Notes on a minibinder against cobalt-precorrin-6X reductase

An arginine stands out at this site on cobalt-precorrin-6X reductase. It sits in a helix, offering a positive charge to pair with and a long side chain for aromatic rings to lie against, and it shares the site with several glycine-rich loops. The binder is a 79-residue minibinder with three helices and a tail loop. Every complex here is modelled, and every outcome is a prediction rather than a measurement.

Target sequence: MTTRILLLGGITEALAIARRLGPQHVYSLAGIGRVPQDLQCQVRVGGFGGAEGLASYLREAGITLLIDATHPYAAQISRNAASAAHSAGIPCWALRRPAWQAQAGDDWREVEDWAGLIEALKPFRRPLFTLGREPLQHLDEIPPEQFWTLRALEACPGNERCEVIGARGPFHIEDERALFQRRQIDVLISKNSGSVATEPKLEVARELGVPVLVLKRPALPEVDRTFDSMPELAAALDL

Starting binder: MTREELLRLAYLLIREMKRAYDDGDDEAFLRLFRAQLLVIRELRRRARSEEEREEVREIIRRQWEEVGDYFAQTPEGEI

Backbone model:
Amino acid sequence: MTTRILLLGGITEALAIARRLGPQHVYSLAGIGRVPQDLQCQVRVGGFGGAEGLASYLREAGITLLIDATHPYAAQISRNAASAAHSAGIPCWALRRPAWQAQAGDDWREVEDWAGLIEALKPFRRPLFTLGREPLQHLDEIPPEQFWTLRALEACPGNERCEVIGARGPFHIEDERALFQRRQIDVLISKNSGSVATEPKLEVARELGVPVLVLKRPALPEVDRTFDSMPELAAALDL
Amino acid sequence: MTREELLRLAYLLIREMKRAYDDGDDEAFLRLFRAQLLVIRELRRRARSEEEREEVREIIRRQWEEVGDYFAQTPEGEI
């Protein structure tokens, strides 16, 4: 009996599982980040052409188990995975990293979308966006009384009211504190990713009394099994 | 370019980004994304009514529906 897994990645836990998979399995990711060169399993880069294309791939490649280990905000990939697995008649499992929980001293304010974010930003002057490149589409919307700092993997040109800084995790509290203080950050904008690697920004916001505008997690589809952590998923796979 | 031509270009760029994403062509994807930033900026700069501004918002909304997951499958999701 040969299980053949397609593992959809994009988070650290997914790579950890991929490193334990044999050569018959496939690890899928987008190629903008560093493509791992030391895996025994096959590495595939790029999209699948939506749910229909993914279902075709599952059949043609003989995949017997689809594992969605993508970011909690990758709602379309997760919907496509559940749909494609159902269409192809194979199980779909998901690794779903738990959300961060607010602690004493936190001032978190949930927002649902960009319009809500812009409204919530009005009282502030120097927001730090930790949303990657998405805010780049909005640089002409910056009020004259605000200066935006955008963090993404690679620095790129901003404008008179915006700086785009390049940074890659893991992040450290001392560096985050220096960023907040030197840029006089008065509000942090973040997804609720649950990632240990980027959690220090929340610790600094708490320490400095800086409010956090938190984008609400999207709803994700029902799947056959869900796991909160890499060790639980690995145990289920007998790894 | 006219406003109508810019709108058509914006939707073409969405289709081309989706193709680049499916092909695994990250360099093409990022070039198209940067071009789209310029088109969106020009459409917004020219907008004279709330209806025209809503058209720009719809382009952005459509783009994230079609290709927004590209960034979620990359280290950009861990920022």

At the start, binder helix 1 meets the target loop around Gly47. Helix 2 runs along target Arg133 to Glu141, while helix 3 reaches target Ala30 and Ala74 to Ile77. In the binder's tail, Glu76 pairs with target Arg133 and Ile79 lies beside target Arg151. This design is the first running best.

The first mutant carries L37I and D69S, and predicted affinity is about unchanged. On binder helix 2, isoleucine covers target Leu136 and Gln137 as leucine does. On helix 3, Ser69 keeps the aspartate's hydrogen bond to the backbone of target Ile77 but lets go of target Ala74 and Gln76, so those contacts appear dispensable here. Neither swap is kept.

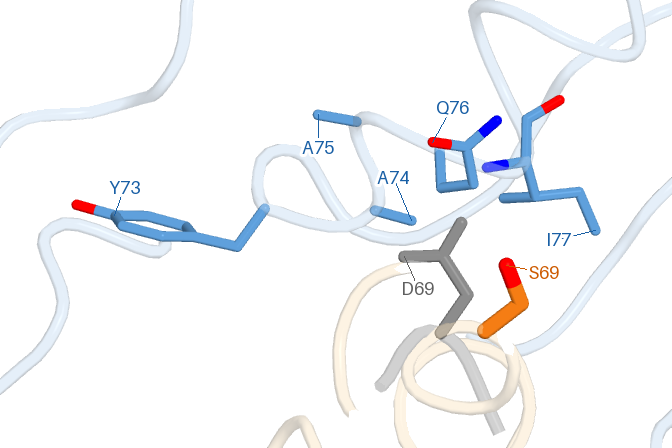
D69S beside target Ala74, Gln76 and Ile77, with the old side chain in gray, the new one in orange and target residues in blue. These views use one predicted model apiece and draw its polar contacts as dashes; the text goes by what most predictions agree on, which may be fewer bonds.

D69N, F71T and I79T together are predicted to weaken binding greatly. In the running best, binder Asp69 bonds to the target backbone, Phe71 lies against target Arg133, and Ile79 rests on target Thr130 and Arg151 to Leu153. The mutant cannot be placed reliably, so its contacts are unknown. Trading two hydrophobic side chains for small polar ones may remove too much packing.

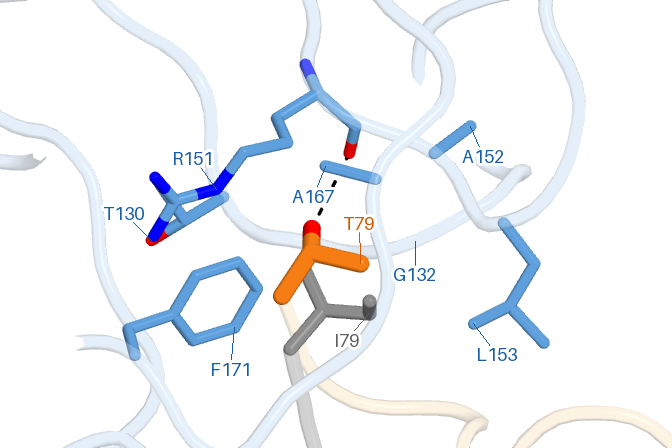
I79T with target Thr130, Arg151, Ala152 and Leu153.

With T74L and P75F, at the start of the tail, the design comes out far behind in the prediction. Binder Thr74 originally touches target Ile32, and Pro75 touches target Leu153. No dependable arrangement emerges for the mutant. The larger side chains may crowd the site, or the tail may need proline's stiffness.

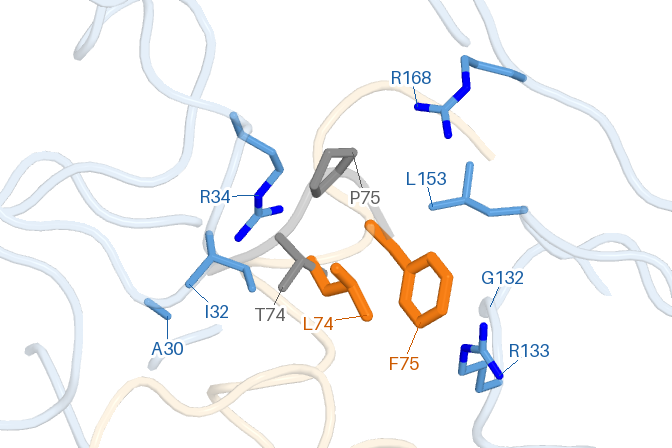
P75F and T74L among target Ile32, Arg133 and Leu153.

The pair D22E and E76S makes the modelled interaction weaker. On binder helix 1, Asp22 bonds to the backbone of target Gly49, whereas the longer glutamate only grazes that loop. In the tail, serine gives up Glu76's salt bridge to target Arg133 and its hydrogen bonds to the backbone of target Arg133 and Leu153. Either loss could explain the decline.

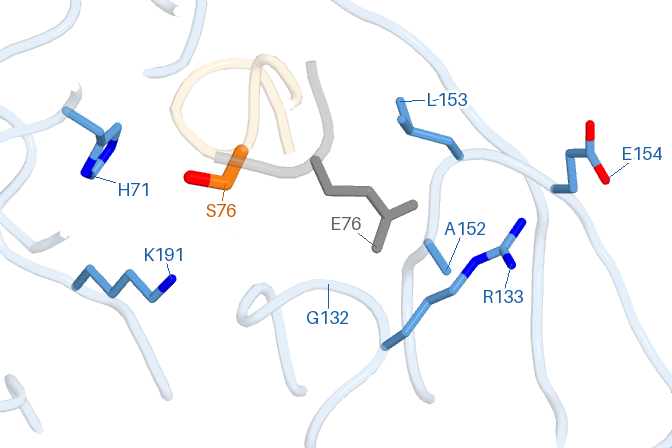
E76S near target Gly132, Arg133 and Leu153.

For R41N, A72D and Q73H, predicted affinity decreases sharply. Binder Arg41, on helix 2, has only a glancing contact with target Asp140 to lose. On helix 3, Ala72 sits against target Ala74, and Gln73 against target Ala30 and Ile77. A new charge and a rigid ring may suit these nonpolar neighbours poorly, but the mutant's placement is too uncertain to tell.

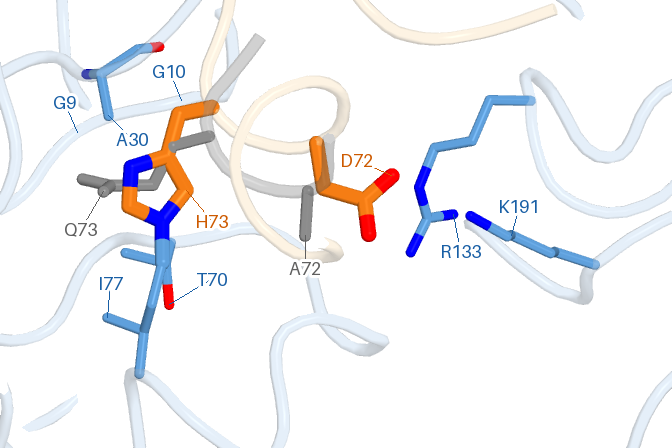
Q73H and A72D with target Ala30, Thr70, Ile77 and Lys191.

Y21H and D22P, both in helix 1, leave the modelled interaction much weaker. Binder Tyr21 and Asp22 normally hold the backbone of target Gly47 and Gly49, and the mutant finds no trustworthy binding position. Proline lacks both an amide hydrogen and the aspartate's carboxylate, so it plausibly disturbs the helix and its hydrogen bonding, though histidine may contribute.

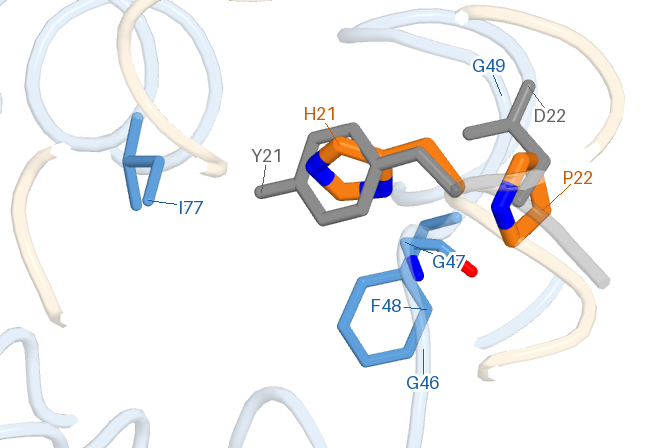
D22P and Y21H, laid onto the earlier design's pose, beside target Gly46 to Gly49.

Combining F33Y and R44D in helix 2 is predicted to weaken binding by a wide margin. Binder Phe33 starts against target Arg133, and Arg44 forms salt bridges with target Asp140 and Glu141. The new contacts cannot be read reliably, but an aspartate facing that acidic pair would be expected to repel it. The tyrosine's effect is not separable.

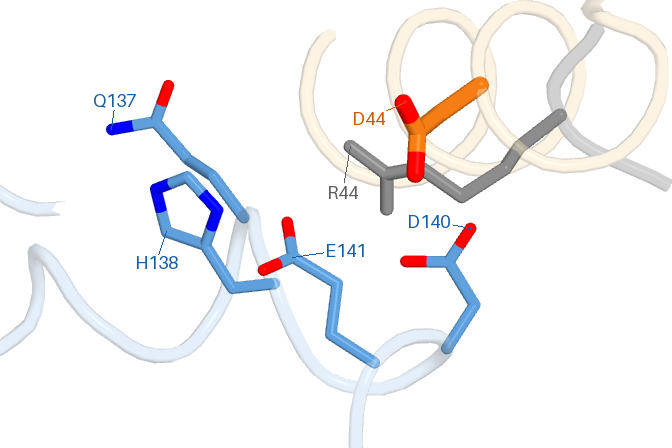
R44D with target Gln137, Asp140 and Glu141.

The mutant with I40V, F71Q and E76R comes out behind in the prediction. Binder position 40 still just brushes target Gln137, and Gln71 retains the contact with target Arg133. The charge reversal at binder position 76 removes the salt bridge and puts arginine near target Arg34 and Arg168, which seems the likeliest cost.

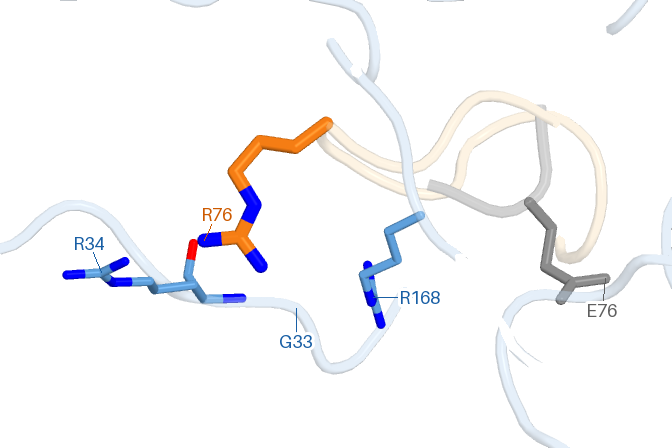
E76R near target Arg34 and Arg168, with the old binder laid onto the new pose.

Y70V with I79Q finishes roughly level in the prediction. Binder Val70 keeps the tyrosine's contact with target Ile32 but misses Ala30. At the tail's tip, Gln79 leaves target Leu153 and loses the backbone bonds to Thr198 and Lys201, yet keeps the one to Arg151 and adds a bond to the backbone of Ala167. The tip apparently tolerates a polar side chain. The starting design remains the running best.

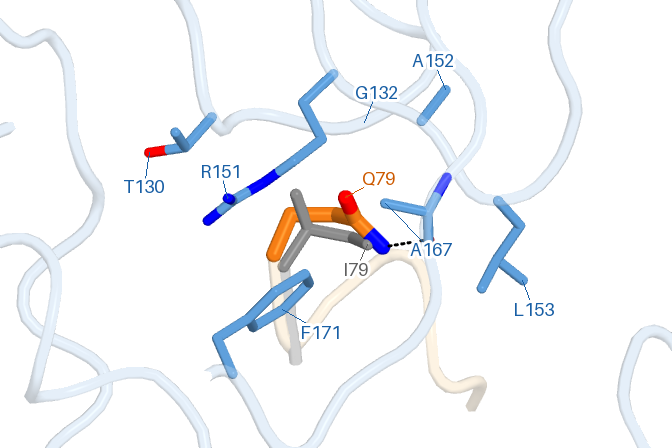
I79Q among target Thr130, Arg151, Ala152 and Ala167.

Q73R and G77A are predicted to strengthen binding. At the end of binder helix 3, Arg73 keeps the glutamine's contacts with target Ala30 and Ile77, adds Leu29, and hydrogen bonds to the side chain and backbone of Ser28. Its length probably brings hydrogen bond donors within reach of that strand. Binder Ala77 preserves the glycine's backbone bond to target His71 and adds packing there. Both swaps enter the running best, their separate shares unknown.

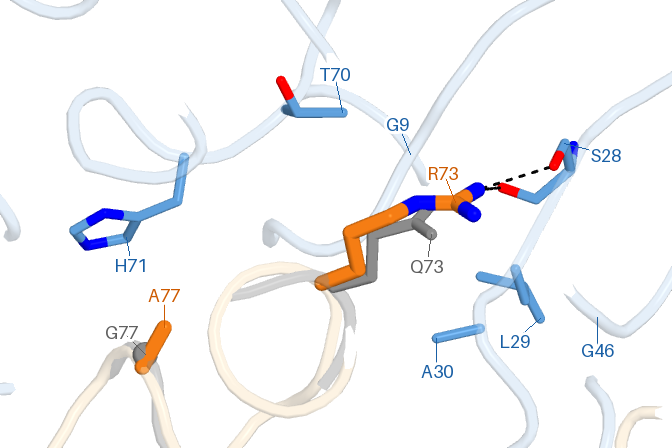
Q73R and G77A with target Ser28, Leu29, Ala30 and His71.

On this background, F71Y and E76Q decrease predicted affinity steeply. Binder Tyr71 still lies against target Arg133. Gln76, however, loses the glutamate's salt bridge and its bonds to the target backbone, and merely skims target Gly10 and Arg34. Since glutamine is nearly the same shape, this suggests the negative charge matters, although the tyrosine's hydroxyl may also cost something.

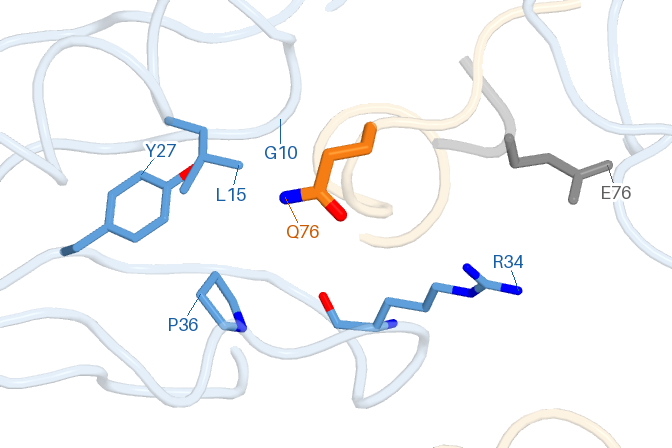
E76Q near target Gly10 and Arg34, with the old binder laid onto the new pose.

With L30A and A72M, the modelled interaction gets stronger. Binder Leu30, on helix 2, by now only grazes target Arg133, and alanine makes no lasting contact. Where binder Ala72 reaches only target Ala74, methionine also meets target Tyr73 and Lys191. A flexible nonpolar chain suits an aromatic ring and a lysine's hydrocarbon stem, making it the more likely source of the gain. Both swaps are carried forward.

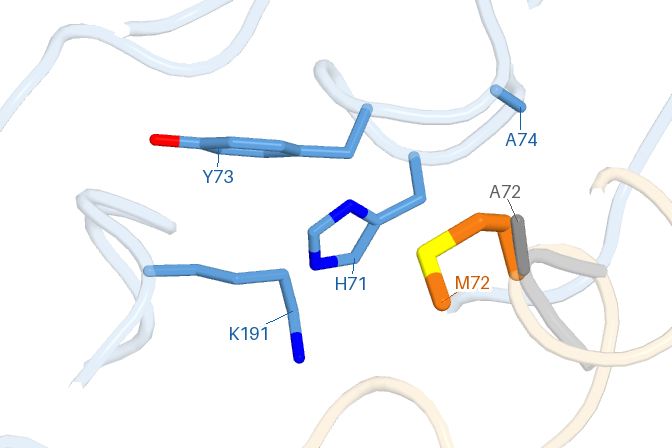
A72M beside target Tyr73, Ala74 and Lys191.

F33L, D69E and T74Q put the design far behind in the prediction. Binder Leu33 hardly reaches target Arg133, where the phenylalanine rests. Glu69 still touches target Ile77 but loses the aspartate's bonds to the target backbone, and Gln74 trades threonine's contact with target Ile32 for faint ones nearby. Binder Arg44 also loses its salt bridge to target Asp140, so the damage may be cumulative. The swaps are dropped.

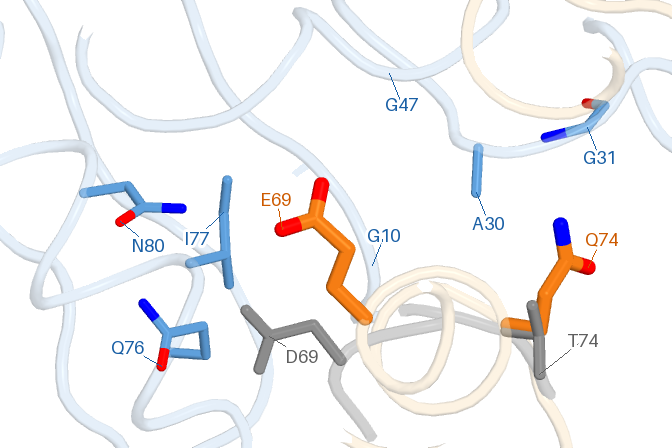
D69E and T74Q with target Ala30, Gly31, Gln76 and Ile77.

For E58R, T74S and I79V, predicted affinity increases. Binder position 58, on helix 3, has no persistent target contact with either side chain. Ser74 keeps the contact with target Ile32. Val79 holds target Thr130, Arg151 and Ala152 while giving up Leu153 and the backbone bond to Thr198. Elsewhere, binder Arg73 gains a bond to the backbone of target Gly46 and Glu78 meets target His71, but binder Asp26 loses its contacts. These shifts do not clearly explain the gain. All three swaps join the running best.

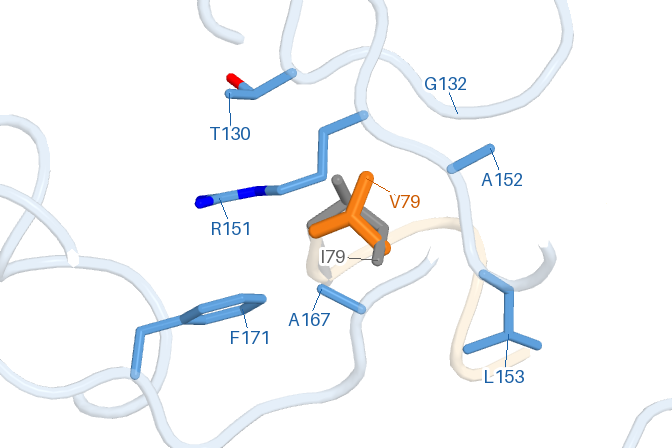
I79V among target Thr130, Arg151, Ala152 and Leu153.

E76F and E78Y are predicted to weaken binding. The binder's glutamates pair with target Arg133 and Arg97 respectively, and the aromatic replacements settle elsewhere: Phe76 on target Leu15, Arg34 and Pro36, and Tyr78 on target Thr12, Gly169 and Ala197. The new packing apparently fails to repay the lost salt bridges and hydrogen bonds. The running best stands.

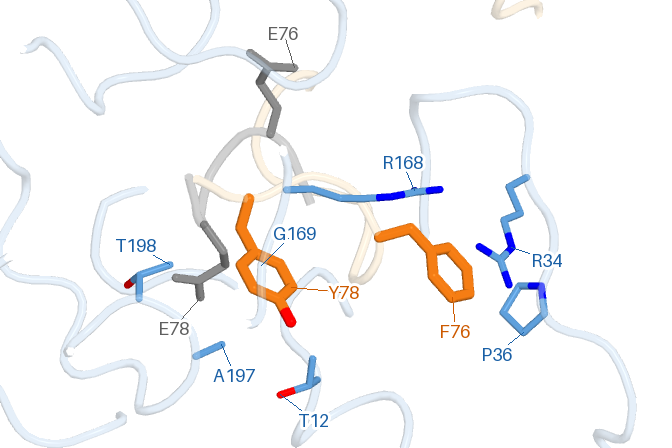
E78Y and E76F with target Thr12, Arg34, Pro36, Gly169 and Ala197.

With M72Q and R73T, the modelled interaction gets much weaker. Binder Gln72 keeps the methionine's contacts with target Tyr73 and Ala74 and hydrogen bonds to Lys191. Binder Thr73 touches only target Thr70, losing the arginine's bonds to target Ser28 and Gly46 and its surrounding packing. That lost reach looks like the main cost, though it is not isolated. Neither swap is kept.

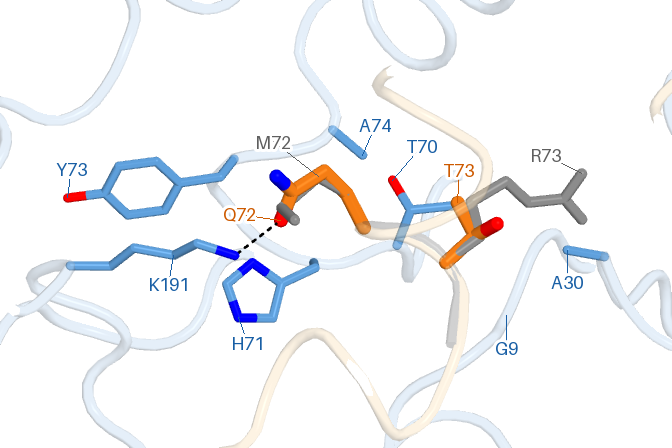
R73T and M72Q near target Thr70, Tyr73, Ala74 and Lys191.

The best design overall carries L30A, E58R, A72M, Q73R, T74S, G77A and I79V. It comes out far ahead of the start in the prediction, and its interface is modelled with confidence.

Final binder: MTREELLRLAYLLIREMKRAYDDGDDEAFARLFRAQLLVIRELRRRARSEEEREEVRRIIRRQWEEVGDYFMRSPEAEV

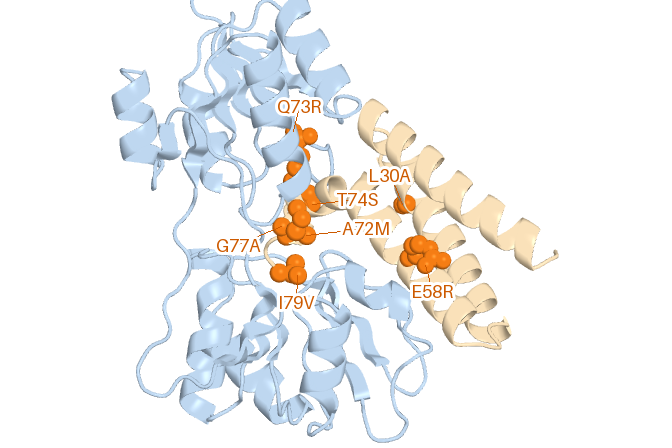
The whole final complex, with the target in pale blue, the binder in pale orange and side chains that differ from the start as orange spheres.

The predictions favor a binder that grips this target with the end of helix 3 and the tail. They favor a long nonpolar side chain at binder position 72, against target Tyr73 and Lys191, and arginine at 73, reaching target Ser28 and Gly46. Glutamate at binder position 76, paired with target Arg133, has the most consistent support, since every mutant replacing it falls behind. Small residues suit binder positions 74 and 77, and Glu78 supplies a partner for target Arg97. Binder position 79 is more permissive, with isoleucine, glutamine and valine all preserving the backbone bond to target Arg151.

The favored designs also keep binder Tyr21 and Asp22 on the target's Gly47 loop, Phe33 and Phe71 against target Arg133, and Arg44 opposite target Asp140 and Glu141. The predictions discourage reversing the charge at binder positions 44 or 76, putting proline at 22, enlarging 74 and 75, or placing a polar residue at 72 alongside a short or rigid one at 73. Every swap is tested in company, so each of these single-position preferences remains an inference.